The target is a GYD family protein from a Rhodospirillaceae bacterium, possibly a single domain of it. Its site spans helices, strands and loops, and mixes hydrophobic with charged side chains.

Target sequence: MATFIMLMNLTDEGIKGIKDAAARRAEAEKILGQLGGEIKASYMTMGSFDRVIVVDFPDGNGMAKFAIALGSRGFARSTTLRAFDTDEAAAIIAGAP

Starting binder, a nanobody (VHH): QVQLQESGGGVVGPGGSLRLACAFSGRISSNYIVAWFRQTPGEERDFVAAIIWSGGRTSYGDFVEGRFTITRDNAKNTVNLQMNFLKPEDTADYYCAAILPFGLSGDYDYWGQGTQVTVSS

Modelled complex:
Amino acid sequence: MATFIMLMNLTDEGIKGIKDAAARRAEAEKILGQLGGEIKASYMTMGSFDRVIVVDFPDGNGMAKFAIALGSRGFARSTTLRAFDTDEAAAIIAGAP
Amino acid sequence: QVQLQESGGGVVGPGGSLRLACAFSGRISSNYIVAWFRQTPGEERDFVAAIIWSGGRTSYGDFVEGRFTITRDNAKNTVNLQMNFLKPEDTADYYCAAILPFGLSGDYDYWGQGTQVTVSS
């Protein structure tokens, strides 16, 4: 499993259509399950983003498909970071040419 | 387990003002946004205004045209809708809701019972 951090904002259209949130949650959950994703943590944040999620996927392709699917609906915008814990990061640094 | 109760509705003349309040009987997770909607008989609920707990970001329906202001009072656990320059078209039942925009299918949105606003004559 690879760890990602999604930094998310609701769009104005997402907010104005928020009465449909239950249907949007159900669809997002279906897509997440199809892609093998697992939410590890979720935070409201102060600052430039509405929400930060820590999510695991089998690989980056699943994460990319999830981000595209959410973004194409116009409900939210996201920025995605690939995250490495301390041991993963140390191994990567040690292996860099 | 969160209950929402609207208050402040009533009858007012055109051009008048009302202040609606949404009081919460429990604590709302930081994951929720709070929104106001309105509904006339036989119509779907219209989006009026929302306030996002993160950073206090607000949004308004186009028909609001700068006449309404949504605010929150975290200490009093309320979200308020100041409505100015009311028109007969604003006559409706007004509902507050706590809505979870980023969640799973098992998560709940919470809705109040509504408060009637009537702009007569």
């Amino acid at each position: 499993m690879a760890t990602f951090i999604m930094l998310m904002n609701l769009t104005d259209e997402g907010i104005k259509g928020i009465k449909d949130a239950a249907a949007r949650r159900a669809e997002a959950e279906k897509i997440l399950g199809q892609l093998g994703g697992e939410i590890k943590a979720s935070y409201m944040t102060m600052g430039s983003f509405d929400r930060v999620i820590v999510v695991d996927f089998p690989d980056g392709n699943g994460m990319a498909k999830f981000a595209i699917a959410l973004g194409s609906r116009g409900f939210a915008r996201s920025t995605t970071l690939r995250a490495f814990d301390t041991d993963e990061a140390a191994a990567i640094i040690a292996g860099a040419p | 387990q969160v209950q929402l109760q609207e208050s402040g509705g009533g009858v007012v003349g055109p051009g008048g003002s009302l202040r609606l309040a949404c009081a919460f009987s429990g604590r709302i997770s930081s994951n929720y946004i709070v929104a106001w909607f309105r509904q006339t008989p036989g119509e779907e609920r219209d989006f009026v205004a929302a306030i996002i707990w993160s950073g206090g970001r607000t949004s308004y329906g186009d028909f609001v045209e700068g006449r309404f202001t949504i605010t929150r009072d975290n200490a009093k656990n309320t979200v308020n809708l100041q409505m100015n320059f009311l028109k007969p078209e604003d006559t409706a039942d007004y509902y507050c809701a706590a809505i979870l925009p980023f969640g799973l299918s098992g998560d709940y949105d919470y809705w109040g019972q509504g408060t009637q606003v009537t702009v007569s004559s």

Numbering runs sequentially along each chain, without an antibody scheme. All structures and outcomes here come from computational predictions evaluated at the interface, not from measurements. Each candidate carries two substitutions in the binder and is compared with the parent, the best design so far.

## Candidate 1

The substitutions are R to W at position 57 (CDR2) and F to Q at position 102 (CDR3). R57 forms salt bridges with target D12 and D50, hydrogen-bonds to the L10 backbone and touches I15. F102 rests against target M8, L10, R51 and A76.

The pair is likely a large setback. No reliable pose emerges. Losing either the positive charge or the aromatic packing could be responsible.

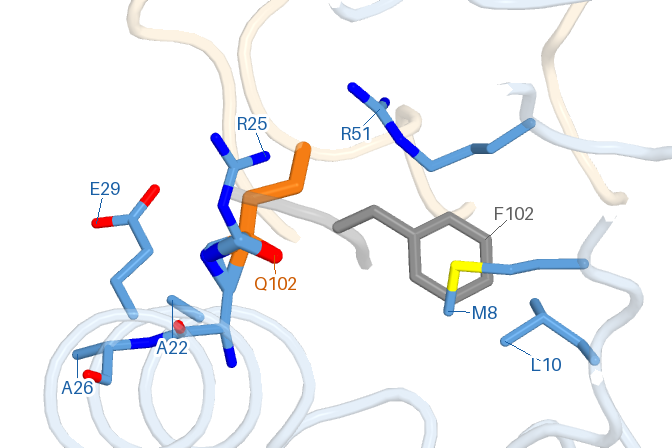
F to Q at position 102 near target M8, L10 and R51, with the old side chain gray, the new one orange and target residues blue. Throughout, dashed lines are the polar contacts of just the one model drawn; the text follows the consensus of the predictions, so the two can differ.

## Candidate 2

Both substitutions are in CDR3: P to N at position 101 and S to L at position 105. P101 touches target L10, and S105 hydrogen-bonds to target E29 through backbone and side chain.

Following these changes, the complex shows severely impaired predicted binding. The binder's placement is uncertain. Leucine lacks serine's hydroxyl, and removing proline may loosen the loop.

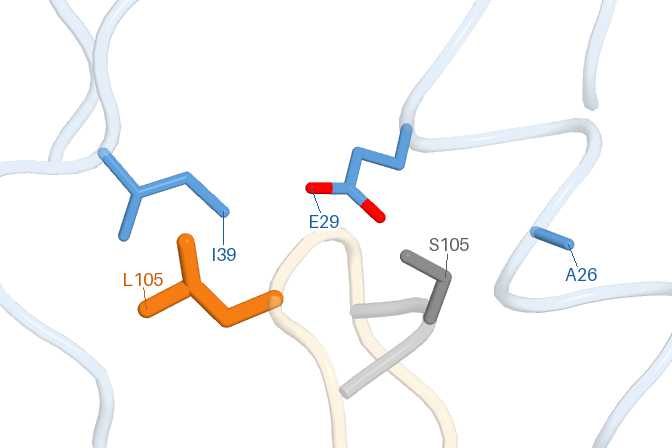
S to L at position 105, overlaid on the parent's pose, near target A26, E29 and I39.

## Candidate 3

This candidate changes I to A at position 99 and S to V at position 105. I99, in CDR3, contacts target I18, while S105 bonds to target E29.

With these substitutions, binding is likely to be much poorer. The model settles on no dependable arrangement. Alanine offers less hydrophobic surface, and valine, though small, has no hydroxyl for the glutamate.

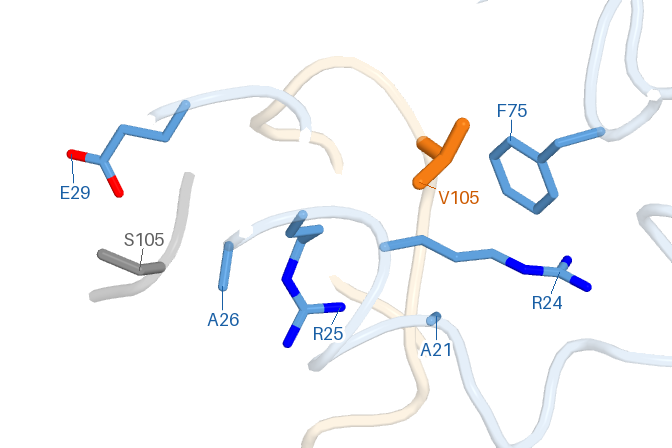
S to V at position 105, overlaid on the parent's pose, near target R25, A26 and E29.

## Candidate 4

Next come I to V at position 52 (CDR2) and G to A at position 103 (CDR3). I52 leans on target I15, and G103 grazes target R25.

This combination is likely a setback. The pose is too uncertain to read contacts from. Valine may fall short of I15, or the loop may need glycine's flexibility.

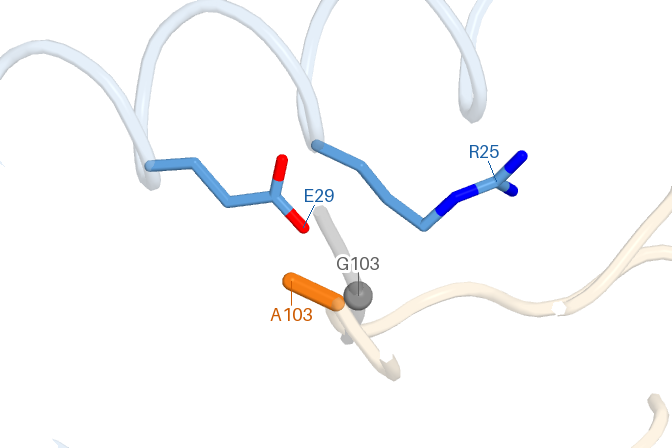
G to A at position 103, beside target R25 and E29.

## Candidate 5

The substitutions are S to F at position 30 (CDR1) and S to I at position 59 (CDR2). S30 touches target M44, and S59 touches target I15.

Following these changes, predicted binding is essentially unchanged. F30 covers target M44, T45 and M46, and I59 meets target D12, I15 and K16. However, the binder loses R57's salt bridge to target D50 and the bonds from L100 and D109 to target R25, perhaps cancelling the added packing.

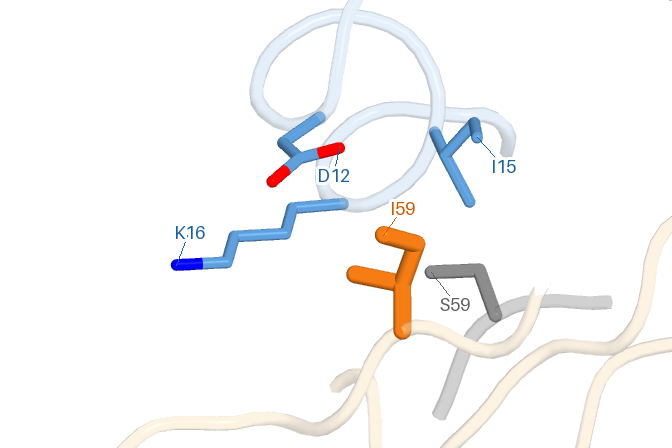
S to I at position 59, with target D12, I15 and K16.

## Candidate 6

This candidate changes S to W at position 54 (CDR2) and L to F at position 104 (CDR3). S54 only brushes target T45, while L104 lies against target E29.

With both made, binding is likely to be much better, and this becomes the parent. W54 settles on target M44 and M46. F104 keeps target E29, reaches I39 and adds a backbone hydrogen bond to R25. Both rings plausibly cover hydrophobic surface that the smaller residues left open, though their shares cannot be separated.

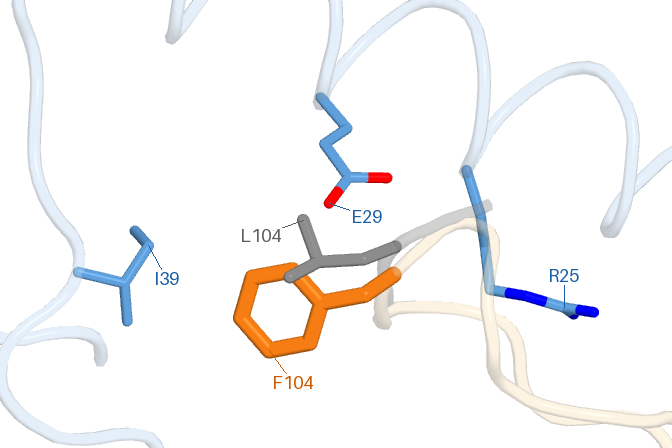
L to F at position 104, with target R25, E29 and I39.

## Candidate 7

Here the substitutions are N to D at position 31 (CDR1) and G to D at position 55 (CDR2). N31 has marginal contact with target M44 and R51, and G55 has no steady partner.

The pair is likely an improvement and is carried forward. D31 packs against target M44 and forms a salt bridge with R51, while binder W54 gains target L10 and D50. These gains may outweigh the repulsion expected from D55 sitting near the like-charged target D50.

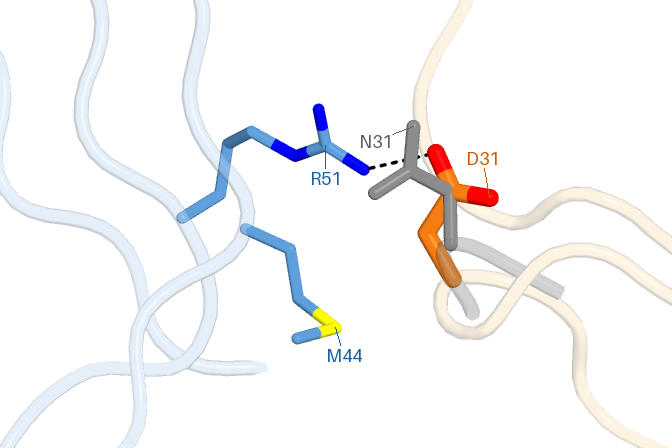
N to D at position 31, with target M44 and R51.

## Candidate 8

This candidate changes S to N at position 59 and F to W at position 104. S59 now only skims target D12, I15 and K16, and F104 contacts target I39.

Following these substitutions, the complex shows about the same predicted binding, so the parent stays. N59 hydrogen-bonds to target D12 and touches I15 and K16, while W104 spreads across target E29, L32 and I39. The contacts do not explain the lack of gain.

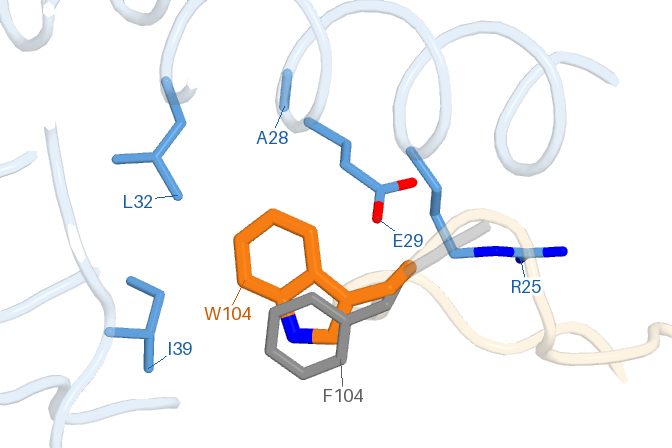
F to W at position 104, with target E29, L32 and I39.

## Candidate 9

Both substitutions are in CDR2: I to L at position 52 and S to I at position 59. I52 contacts target I15, and S59 lightly touches target D12, I15 and K16.

If these are made, binding is likely to be better, and this is the new parent. L52 retains target I15, and I59 packs against I15 and K16. Framework F47 and W111 gain contact with target I15 and K19, respectively. Snugger hydrophobic packing may explain it, although I59 brought no net gain in candidate 5.

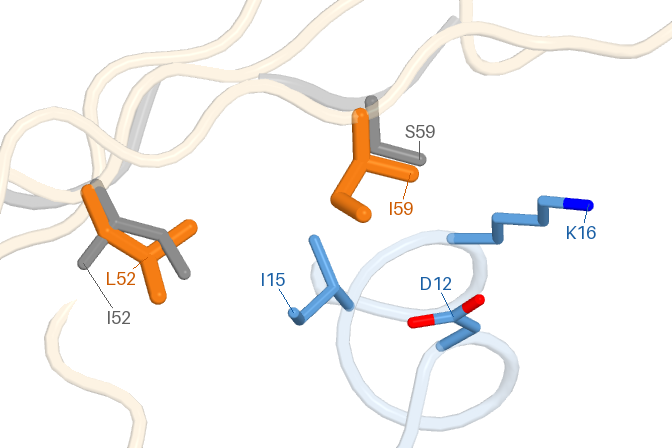
S to I at position 59 and I to L at position 52, with target D12, I15 and K16.

## Candidate 10

The substitutions are R to D at position 57 and I to F at position 59. R57 pairs with target D50, and I59 lies against target I15 and K16.

Together they are likely a major setback. D57 finds no lasting partner, F59 keeps only target I15, and binder L52 loses that residue. Reversing the charge beside an acidic patch is a plausible cause, and the bulkier ring may disturb its neighbours.

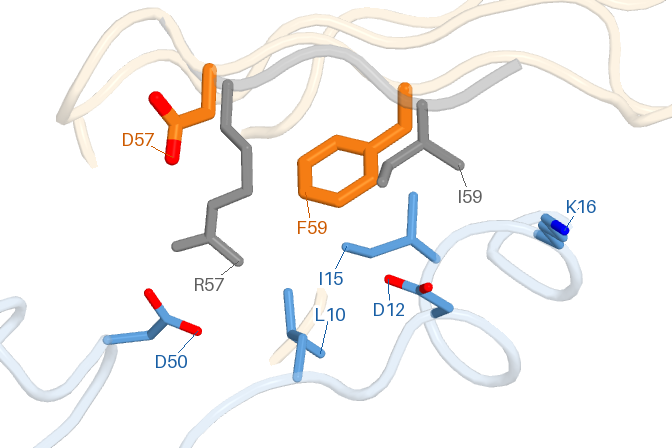
I to F at position 59 and R to D at position 57, with target D12, I15, K16 and D50.

## Candidate 11

This candidate changes D to I at position 55 and D to H at position 107 (CDR3). D55 sits near target D50, and the D107 backbone hydrogen-bonds to target R25.

Following these changes, modelled binding is sharply impaired. I55 removes the like-charge pairing but hardly touches target D50, and binder W54 loses its hydrogen bond there. H107 only grazes target R25, which also loses its bond to binder F104. These losses seem to outweigh binder R57's renewed bonds to target L10 and D12.

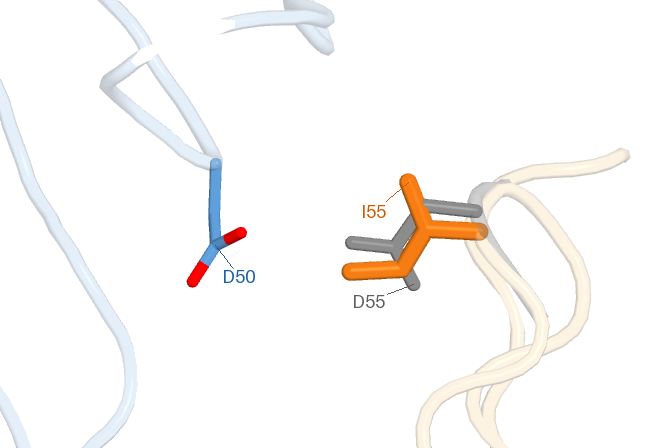
D to I at position 55, beside target D50.

## Candidate 12

Next are I to V at position 59 and D to H at position 109 (CDR3). I59 contacts target I15 and K16, and D109 forms a salt bridge with target R25.

With this pair, binding is likely to be far poorer. V59 keeps both contacts and adds target D12, but H109 has no stable contact. Binder L100 and S105 also lose backbone bonds to target R25 and E29, respectively. This suggests that the acidic side chain helps seat CDR3.

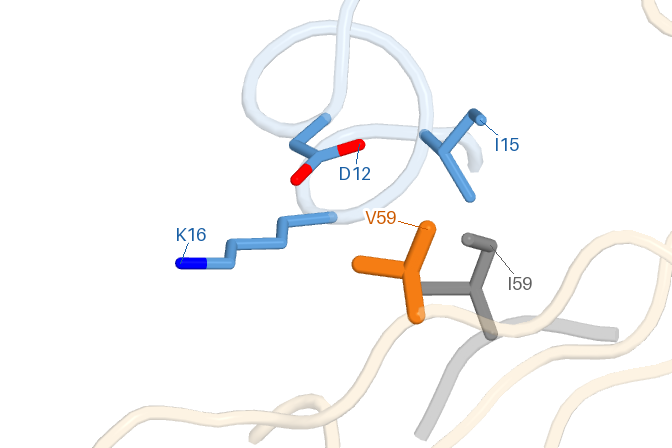
I to V at position 59, with target D12, I15 and K16.

## Candidate 13

The substitutions are L to S at position 52 and S to P at position 105. L52 rests on target I15, and S105 makes its hydrogen bonds to target E29.

The combination is likely a large setback. S52 loses target I15, and P105 merely packs against target E29. The backbone bonds from binder F104 and D107 to target R25 also disappear. Proline has neither a backbone NH nor a hydroxyl, which probably compounds the lost packing.

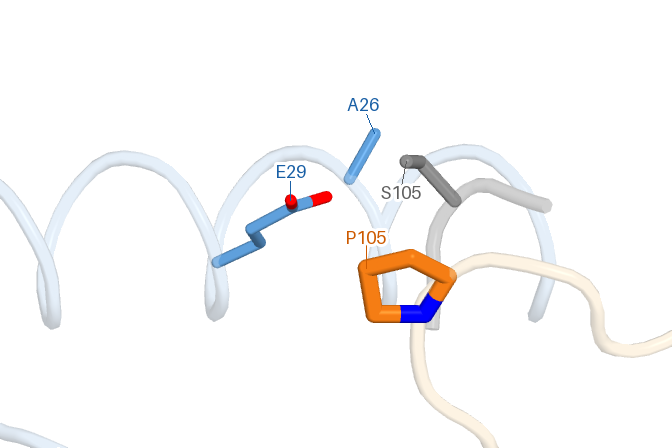
S to P at position 105, with target A26 and E29.

## Candidate 14

This candidate changes W to F at position 54 and F to Y at position 102. W54 covers target L10, M44, M46 and D50, hydrogen-bonding to the last. F102 contacts target M8, L10 and R51.

Following these substitutions, the complex shows impaired predicted binding. F54 retains only the methionines. Y102 keeps the old contacts, adding target D50 and a hydrogen bond to the L10 backbone. That apparently fails to make up for tryptophan's larger ring and NH donor.

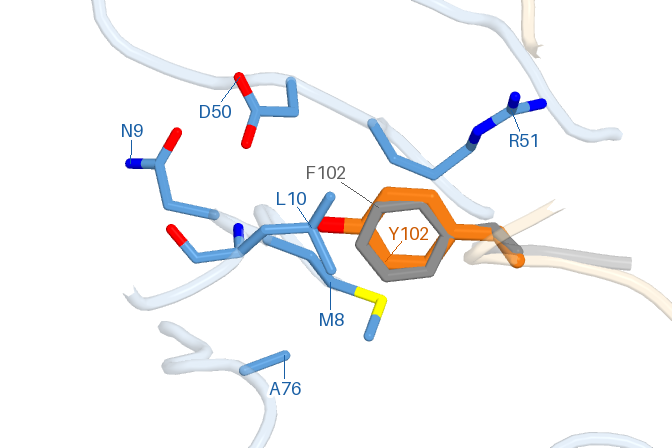
F to Y at position 102, with target M8, L10, D50 and R51.

## Candidate 15

The substitutions are A to L at position 50 (CDR2) and S to P at position 105. Binder A50 just reaches target I15, while S105 bonds to target E29.

If both are made, binding is likely to be much poorer. No trustworthy pose results. Proline again removes the hydrogen-bond donors, and leucine may crowd the space around target I15.

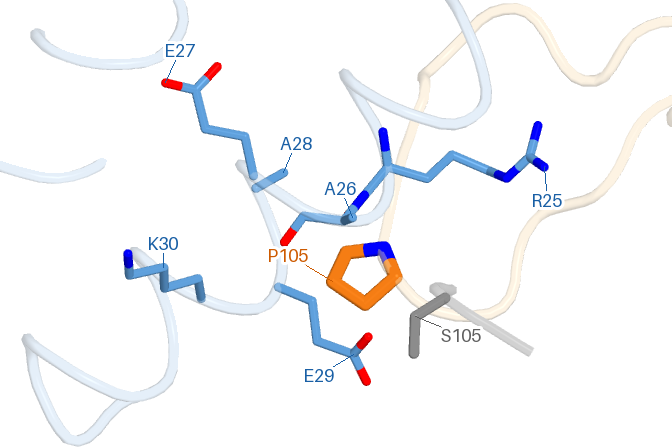
S to P at position 105, overlaid on the parent's pose, near target R25, A26 and E29.

## Candidate 16

This candidate changes R to L at position 57 and G to P at position 103. R57 forms a salt bridge with target D50, and G103 brushes target R25.

The pair is likely a setback. L57 makes no consistent contact. P103 packs against target R25 and A28, but binder F104 and S105 lose their backbone bonds to target R25 and E29. Both the missing charge and a stiffened loop may contribute.

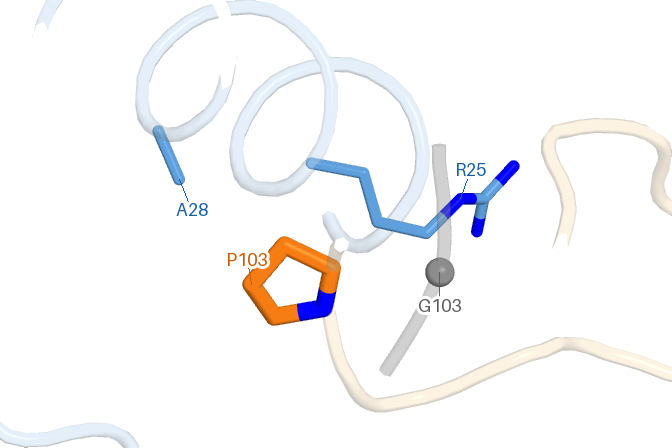
G to P at position 103, with target R25 and A28.

## Candidate 17

The substitutions are I to T at position 33 (CDR1) and D to N at position 109. I33 touches target I18, and D109 pairs with target R25.

Following these changes, predicted binding is greatly impaired. The binder cannot be placed with confidence. Asparagine keeps aspartate's shape without its charge, and threonine offers less hydrophobic surface, so either could matter.

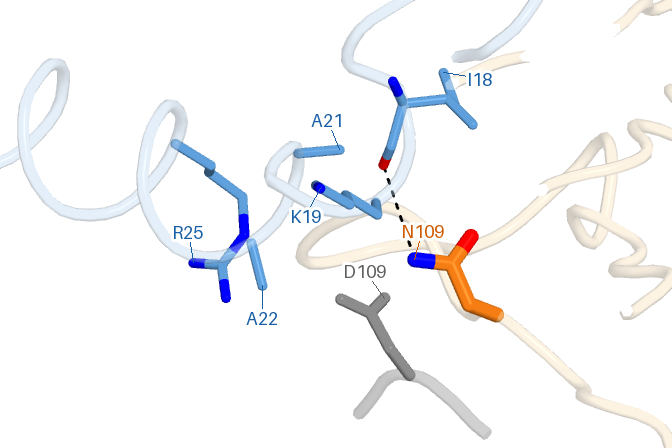
D to N at position 109, near target A21, A22 and R25.

## The best design

Candidate 9 is the best overall, with a confidently modelled interface and much better predicted binding than the start. It carries D31, L52, W54, D55, I59 and F104.

Final sequence: QVQLQESGGGVVGPGGSLRLACAFSGRISSDYIVAWFRQTPGEERDFVAAILWWDGRTIYGDFVEGRFTITRDNAKNTVNLQMNFLKPEDTADYYCAAILPFGFSGDYDYWGQGTQVTVSS

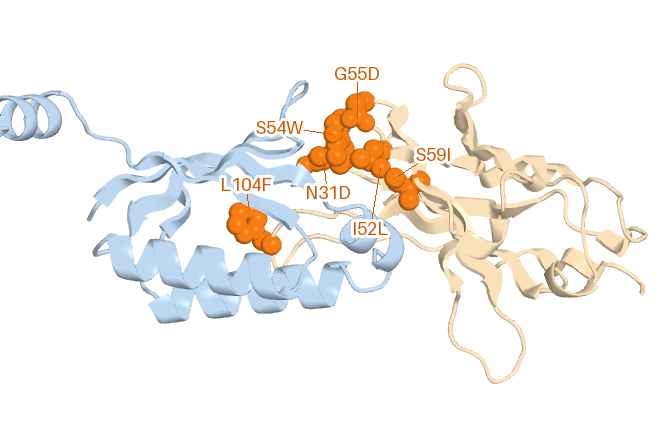
The whole final complex, with the target pale blue, the binder pale orange and side chains that differ from the start as orange spheres.

Since substitutions came in pairs, preferences at single positions are inferences. The predictions favor aromatic side chains at binder positions 54, 102 and 104: tryptophan over target L10, M44 and M46, phenylalanine against M8 and L10, and another ring reaching I39. They favor medium aliphatic residues at binder positions 52 and 59 around target I15, and at 33 and 99 against target I18.

Complementary charges surround this packing. Binder D31 pairs with target R51, R57 with D50, and D109 with R25, while framework E44 and D62 meet target K19 and K16. In CDR3, the predictions favor G103, S105 and D107, which appear to preserve the hydrogen bonds to target R25 and E29.

They disfavor removing the charge at binder position 57 or 109, placing proline or a hydrophobic residue at 105, and shrinking the hydrophobic side chains at 33, 52, 54 or 99. Extra packing that costs these polar bonds brings no predicted gain.